Biochemist: The target is an anti-sigma factor antagonist from Micromonosporaceae: MTDHSLTVTTRAVGERVAVLTVSGEIDRASREVLATAAADVLEQGRHRLVLDLTGLEFCDSSGLSLFVELHRRTLALAGGLRLGGARPLVATVILATSLDRLLRLHPTADAAVDAALRDD

The starting binder has 75 residues: SEEEEELRELAELVRRVLVVLRLFFRRNGNERKVDRITRILRESDDLPADEIEEFFDEFDEIAREVKEVMERENQ

This is the structural model for those sequences.
Amino acid sequence: MTDHSLTVTTRAVGERVAVLTVSGEIDRASREVLATAAADVLEQGRHRLVLDLTGLEFCDSSGLSLFVELHRRTLALAGGLRLGGARPLVATVILATSLDRLLRLHPTADAAVDAALRDD
Amino acid sequence: SEEEEELRELAELVRRVLVVLRLFFRRNGNERKVDRITRILRESDDLPADEIEEFFDEFDEIAREVKEVMERENQ
């Protein structure tokens, strides 16, 4: 197993929002760190997730699969998934491929939080 | 099957990302990678489900190579 660390920290915002701050690399070996953190906040009843991607250095197909899974799971719970702070290459990819309609990309995690708080 | 449809949806997402990464390599003058990505995209259009995993493996390798190039340029 290649030693590619991923750190995820969480904070609660209001009653329904959780912000997951992601740092490092998401691949097949490390994705479970994010999946477990997301599952924990969803079990607490916080179904509006914001991923702060400011510290995300790498994401492969396993990571993309997890983002799609979290999108679907949060939608099924009447919440949603928003991304904020993606680095320029990642942001360019999301915008150029129109993935922002699926993954709801914001310039910063704070902007994503503001949007999540206004969801009805 | 529903599982097969989910794999195809992810494959389409990955195809879109590959198109952008090809532009990255084209701007850097790496014609070998441009040709490789072009071949991978052409061959991925109509893959049976058991070959989609190999397509993801190809993408994962290319994604890692992009990261390595960007790390060198940031030093």

How does it sit?

Structural biologist: Structures and binding effects alike are computed from modelled interfaces, with nothing measured. The binder's first helix lies along the target's Leu64, Arg72 and the stretch from Val93 to Leu99. Its third helix crosses the target's Phe58, Asp60 and Ser61, reaching Leu89 and the acidic Glu25 and Asp27.

Biochemist: We begin with F59Y and I62V, in the third helix. Phe59 touches the target's Asp60, Ser61 and Leu64, while Ile62 has no steady contact. Is binding preserved, improved or reduced?

Structural biologist: Improved, by prediction, making this the current lead. Tyr59 keeps only Ser61, and Val62 stays off the target. The contacts don't explain the gain, and neither mutation can be credited alone.

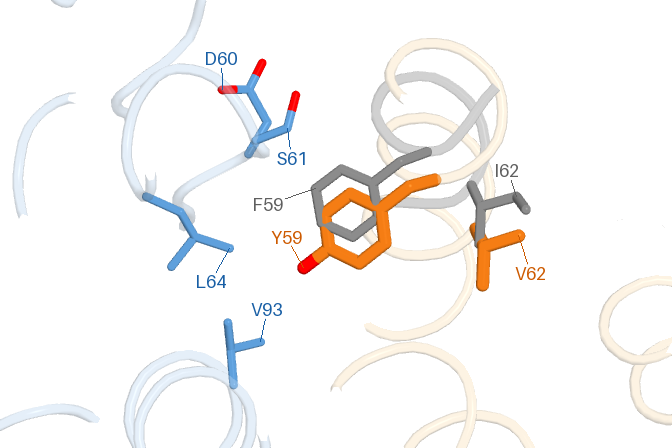
F59Y and I62V near the target's Asp60, Ser61 and Leu64, with old side chains gray, new ones orange and target residues blue. Here and below, any dashes link polar atoms that lie close in one sampled model; a bond that most other predictions lack is treated as absent in the text.

Biochemist: Next is K67F. Lys67 forms a salt bridge with the target's Glu25 and rests against Glu57, Phe58 and Leu89. Would binding be unaffected?

Structural biologist: No, predicted binding drops sharply. Phe67 retains Glu57 and Phe58 but loses Leu89 and the bridge. This acidic patch probably needs a positive charge.

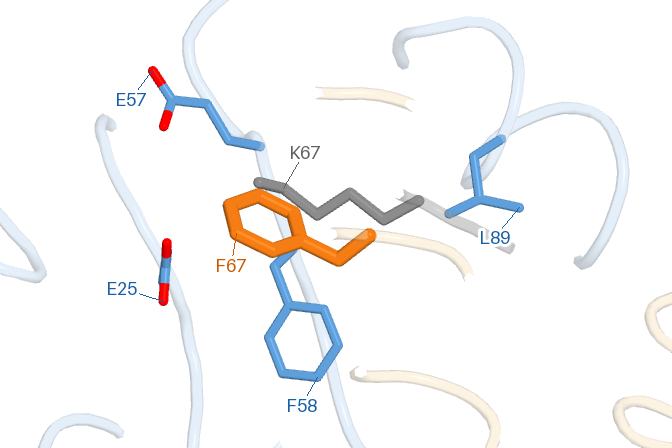
K67F with the target's Glu25, Glu57, Phe58 and Leu89.

Biochemist: Take V17W with A63I. Val17, in the first helix, meets the target's Val93, Ala96 and Thr97, and Ala63, in the third, meets Phe58. Is binding impaired?

Structural biologist: Yes, severely in the prediction, and no reliable pose emerges. Tryptophan's bulk or isoleucine's branching could crowd the interface, but we can't separate them.

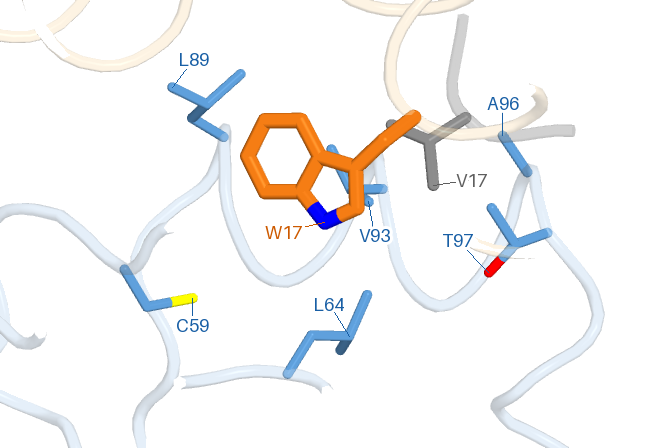
V17W near the target's Val93, Ala96 and Thr97.

Biochemist: Binder Arg64 pairs with the target's Glu25 and Asp27 and leans on Phe58. Does R64A preserve, improve or reduce binding?

Structural biologist: Predicted binding is greatly reduced, and the binder's placement becomes uncertain. Alanine can neither reach nor complement those carboxylates, so the arginine looks like an anchor.

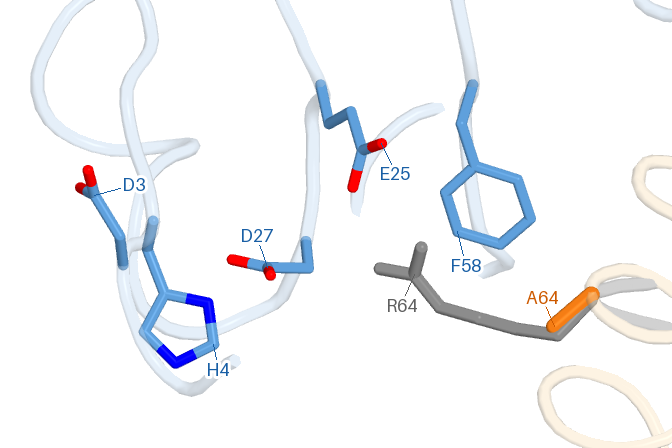
R64A beside the target's Glu25, Asp27 and Phe58.

Biochemist: Back to Val17, against the target's Val93, Ala96 and Thr97. Would V17S leave binding unaffected?

Structural biologist: Yes, essentially, as modelled, so the current lead stays. Ser17 only grazes the target's Leu64, Val93 and Thr97, and binder Lys67 loses Leu89. Valine's packing apparently contributes little.

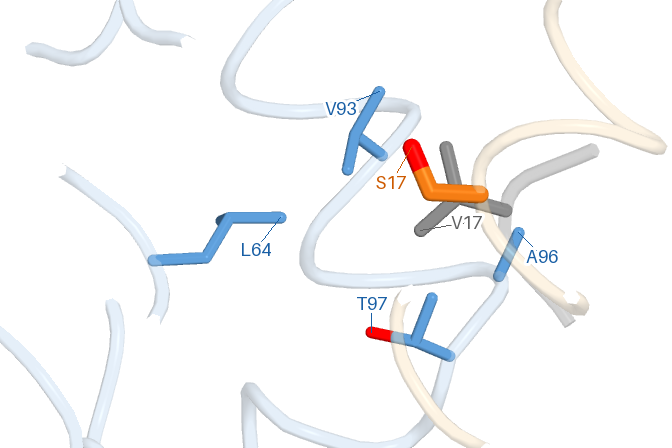
V17S with the target's Leu64, Val93, Ala96 and Thr97.

Biochemist: Now D60K with A63P. The binder's Asp60 sits against the target's own Asp60 and hydrogen-bonds to Ser61, both backbone and side chain. Ala63 touches the target's Phe58. Is binding impaired?

Structural biologist: Yes, heavily, by prediction, with no dependable pose. Lysine removes a clash of like charges but cannot accept those hydrogen bonds, and proline tends to break helices. Either could be responsible.

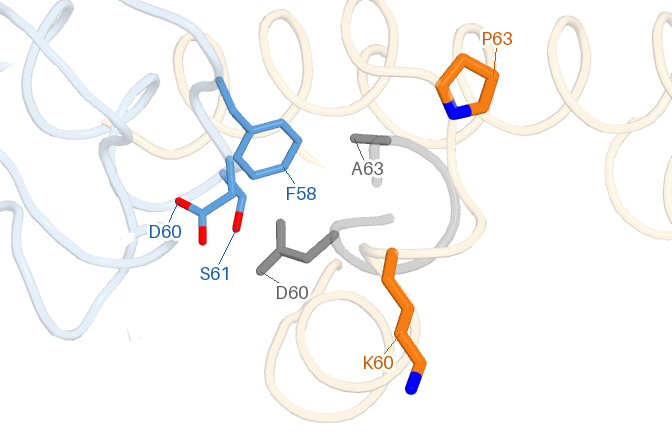
D60K and A63P, laid onto the earlier design's pose, near the target's Phe58, Asp60 and Ser61.

Biochemist: Leu13, in the first helix, contacts the target's Thr97. What does L13E do to binding?

Structural biologist: It improves predicted binding and joins the current lead. Glu13 touches Thr97, Ser98 and Leu99, hydrogen-bonding to Ser98's backbone and side chain. Binder Glu6 also settles against the target's Arg72, while Leu10 leaves Leu64. A carboxylate plausibly suits this loop's exposed donors.

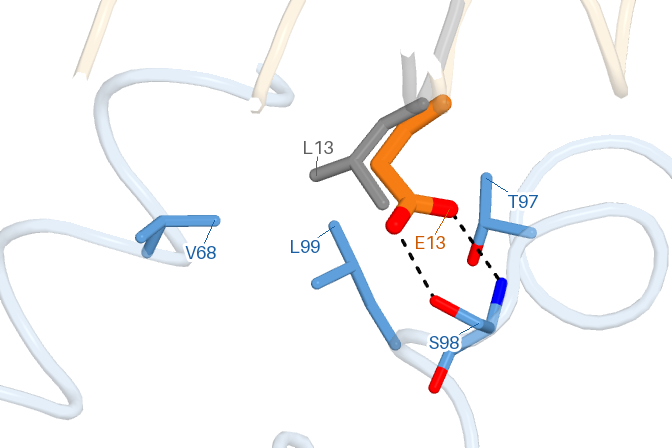
L13E beside the target's Thr97, Ser98 and Leu99.

Biochemist: E13M with K67A replaces that glutamate at the target's Ser98 and the lysine paired with its Glu25. Would binding be unaffected?

Structural biologist: No, it is expected to fall steeply. Met13 touches the target's Val68 and Thr97 without hydrogen bonds, and Ala67 keeps only Phe58. Losing the salt bridge would fit the K67F result, though both mutations may contribute.

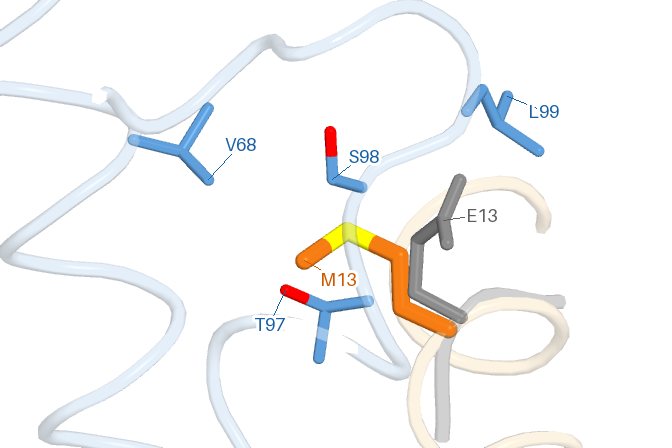
E13M with the target's Val68, Thr97, Ser98 and Leu99.

Biochemist: Phe56, in the third helix, rests on the target's Ser61. Is binding impaired by F56Y?

Structural biologist: Yes, the prediction is worse. Tyr56 still rests on Ser61, so the contacts offer no explanation. The hydroxyl may add bulk without finding a partner.

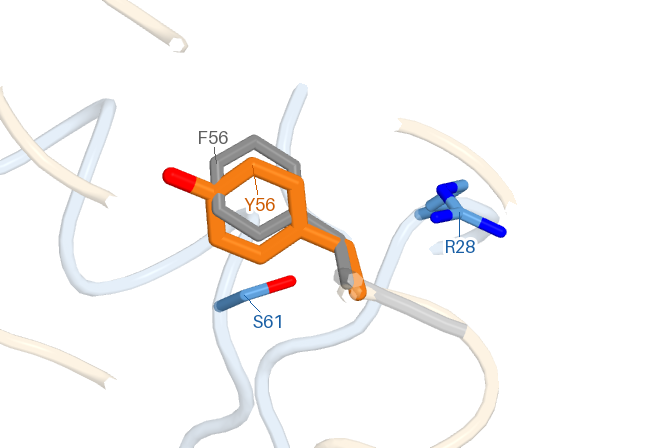
F56Y near the target's Arg28 and Ser61.

Biochemist: Consider V14H with D60K. Val14, in the first helix, just brushes the target's Ser61, to which binder Asp60 hydrogen-bonds. How does binding respond?

Structural biologist: It is much reduced in the model, which finds no convincing pose. Both variants containing Lys60 behave this way, casting suspicion on the lysine, though it never appears alone.

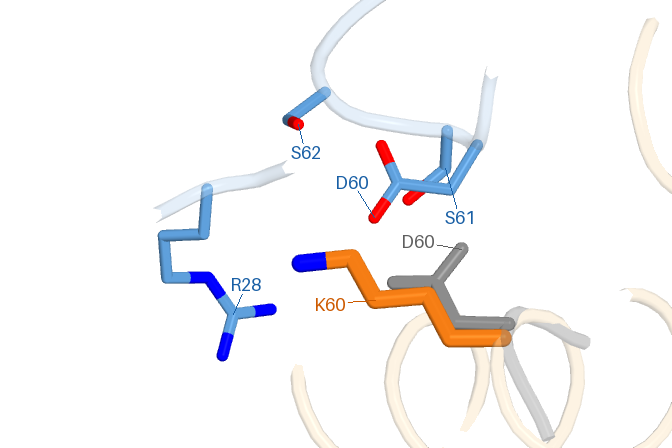
D60K, laid onto the earlier design's pose, with the target's Arg28, Asp60, Ser61 and Ser62.

Biochemist: Then A63L with E71D, both in the third helix. Ala63 touches only the target's Phe58, and Glu71 has no lasting contact. Is binding unaffected?

Structural biologist: No, predicted binding rises, and both enter the current lead. Leu63 spans the target's Phe58, Asp60, Leu89 and Val93, while Asp71 stays clear. Filling that largely hydrophobic patch is the likely reason, though this step doesn't isolate it. Binder Glu13 loses its hydrogen bonds to Ser98, so those seem dispensable.

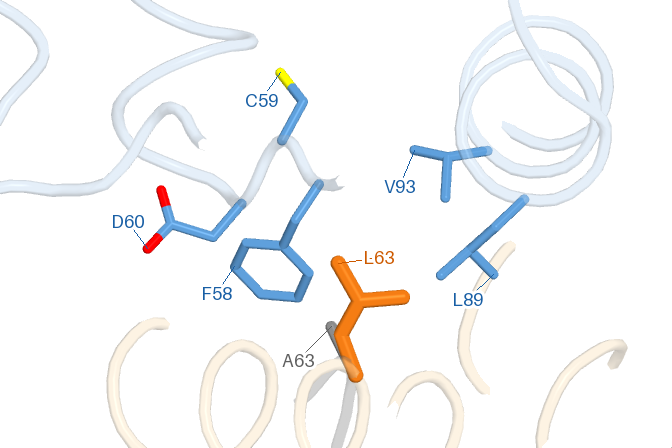
A63L among the target's Phe58, Asp60, Leu89 and Val93.

Biochemist: Arg27, in the binder's first helix, and Glu54, in its third, make no steady target contact. Do R27E and E54G impair binding?

Structural biologist: No, it's predicted to be preserved, and the current lead stands. Neither replacement engages the target, which probably explains the tolerance, despite small shifts along the first helix.

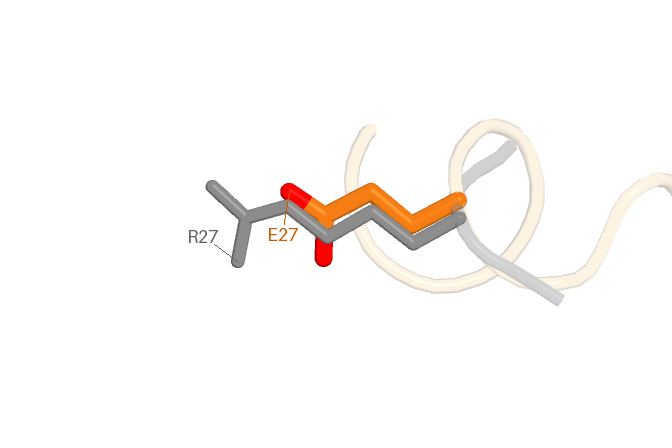
R27E, with no target residue close enough to be drawn.

Biochemist: What about E13Q with F56W? Glu13 now touches just the target's Thr97, and Phe56 its Ser61.

Structural biologist: Modelled binding is reduced. Gln13 and binder Arg16 gain hydrogen bonds to the target's backbone around Thr97, but Leu10 and Val17 lose some packing. Trp56 remains on Ser61. A larger ring there may be unwelcome, as with tyrosine, though the glutamine could share the blame.

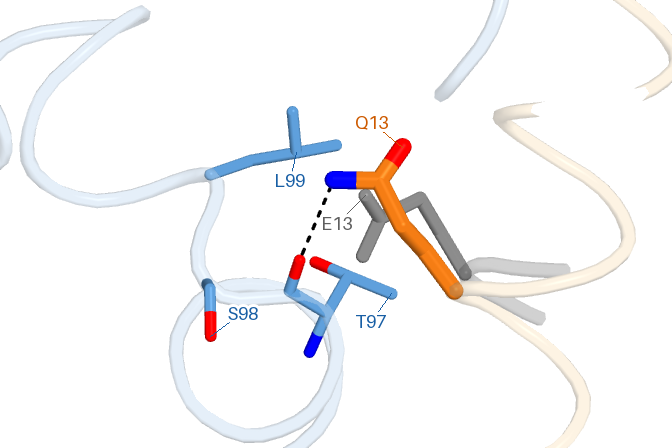
E13Q beside the target's Thr97, Ser98 and Leu99.

Biochemist: At those same positions, facing the target's Thr97 and Ser61, would E13L with F56I leave binding unaffected?

Structural biologist: Yes, the prediction is about level, so neither is kept. Leu13 touches Thr97, Ile56 hardly reaches Ser61, and binder Glu9 takes over from Glu6 in pairing with the target's Arg72. Glutamate's earlier advantage may have faded, or the two mutations may offset each other.

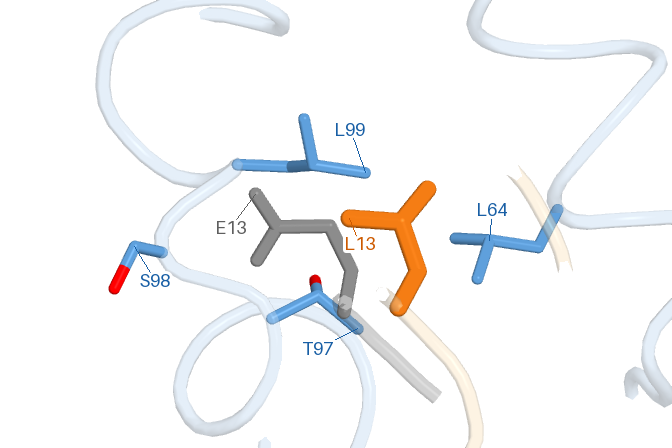
E13L with the target's Leu64, Thr97, Ser98 and Leu99.

Biochemist: Leu21, in the first helix, and Asp50, in the third, have no stable target contacts. Is binding impaired by L21F with D50E?

Structural biologist: No, it's expected to hold, leaving the current lead unchanged. Phe21 reaches the target's Leu89, while Glu50 touches nothing steadily. The added contact brings no evident benefit.

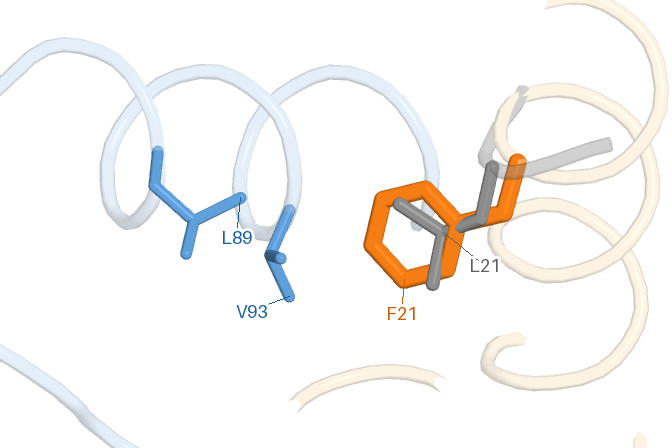
L21F near the target's Leu89 and Val93.

Biochemist: Now V14L with D60E. Val14 skims the target's Leu64 and Thr97, and binder Asp60 still hydrogen-bonds to Ser61. Is binding preserved, improved or reduced?

Structural biologist: Reduced, by prediction. Leu14 touches the target's Ser61. Glu60 loses the Ser61 hydrogen bonds and lies near the target's Asp27 as well as its Asp60, inviting more repulsion. Aspartate's shorter reach probably fits better, though Leu14 may also matter.

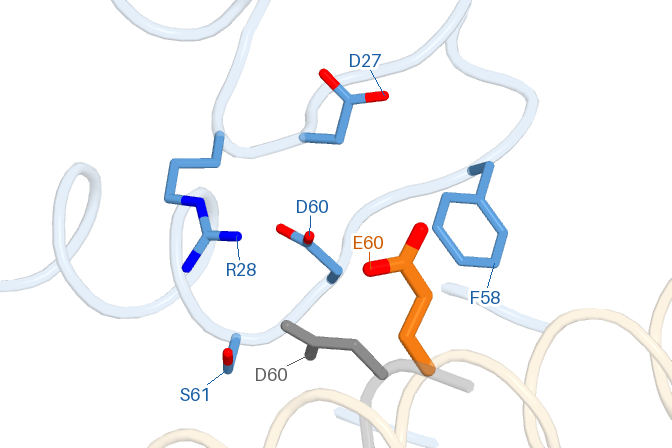
D60E with the target's Asp27, Arg28, Phe58, Asp60 and Ser61.

Biochemist: Which design comes out best?

Structural biologist: The one carrying L13E, F59Y, I62V, A63L and E71D. Its predicted binding is far better than the start's, with a confidently modelled interface.

Its sequence is: SEEEEELRELAEEVRRVLVVLRLFFRRNGNERKVDRITRILRESDDLPADEIEEFFDEYDEVLREVKEVMDRENQ

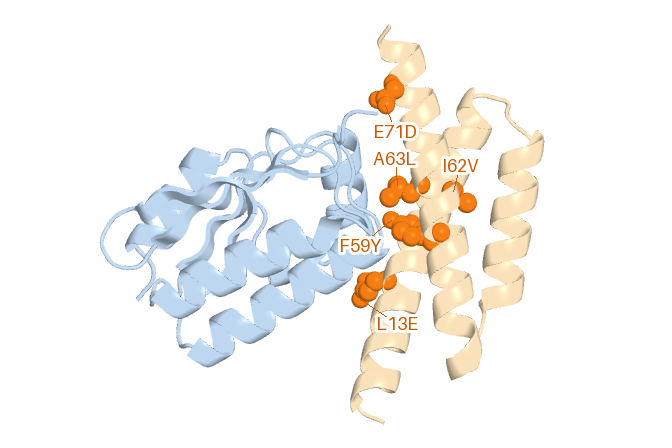
The final complex, with the target pale blue, the binder pale orange and side chains that differ from the start as orange spheres.

Biochemist: So what does this target want from a binder?

Structural biologist: The predictions favor an interface carried by the third helix. Binder Arg64 and Lys67 supply long, positive side chains that cross the target's Phe58 and meet its acidic patch at Glu25 and Asp27. Binder Asp60 offers a short hydrogen-bond acceptor to Ser61, despite the like charge nearby. Leucine at binder position 63 appears to suit the patch formed by the target's Phe58, Leu89 and Val93, and Tyr59 with Val62 is favored as a pair.

The first helix seems more forgiving: Glu13 helps in one setting, and position 17 accepts valine or serine. The predictions argue against removing the positive charge at binder position 64 or 67, or enlarging the ring at 56. More tentatively, since these come paired with other mutations, avoid longer side chains at 60, tryptophan at 17, and proline or isoleucine at 63.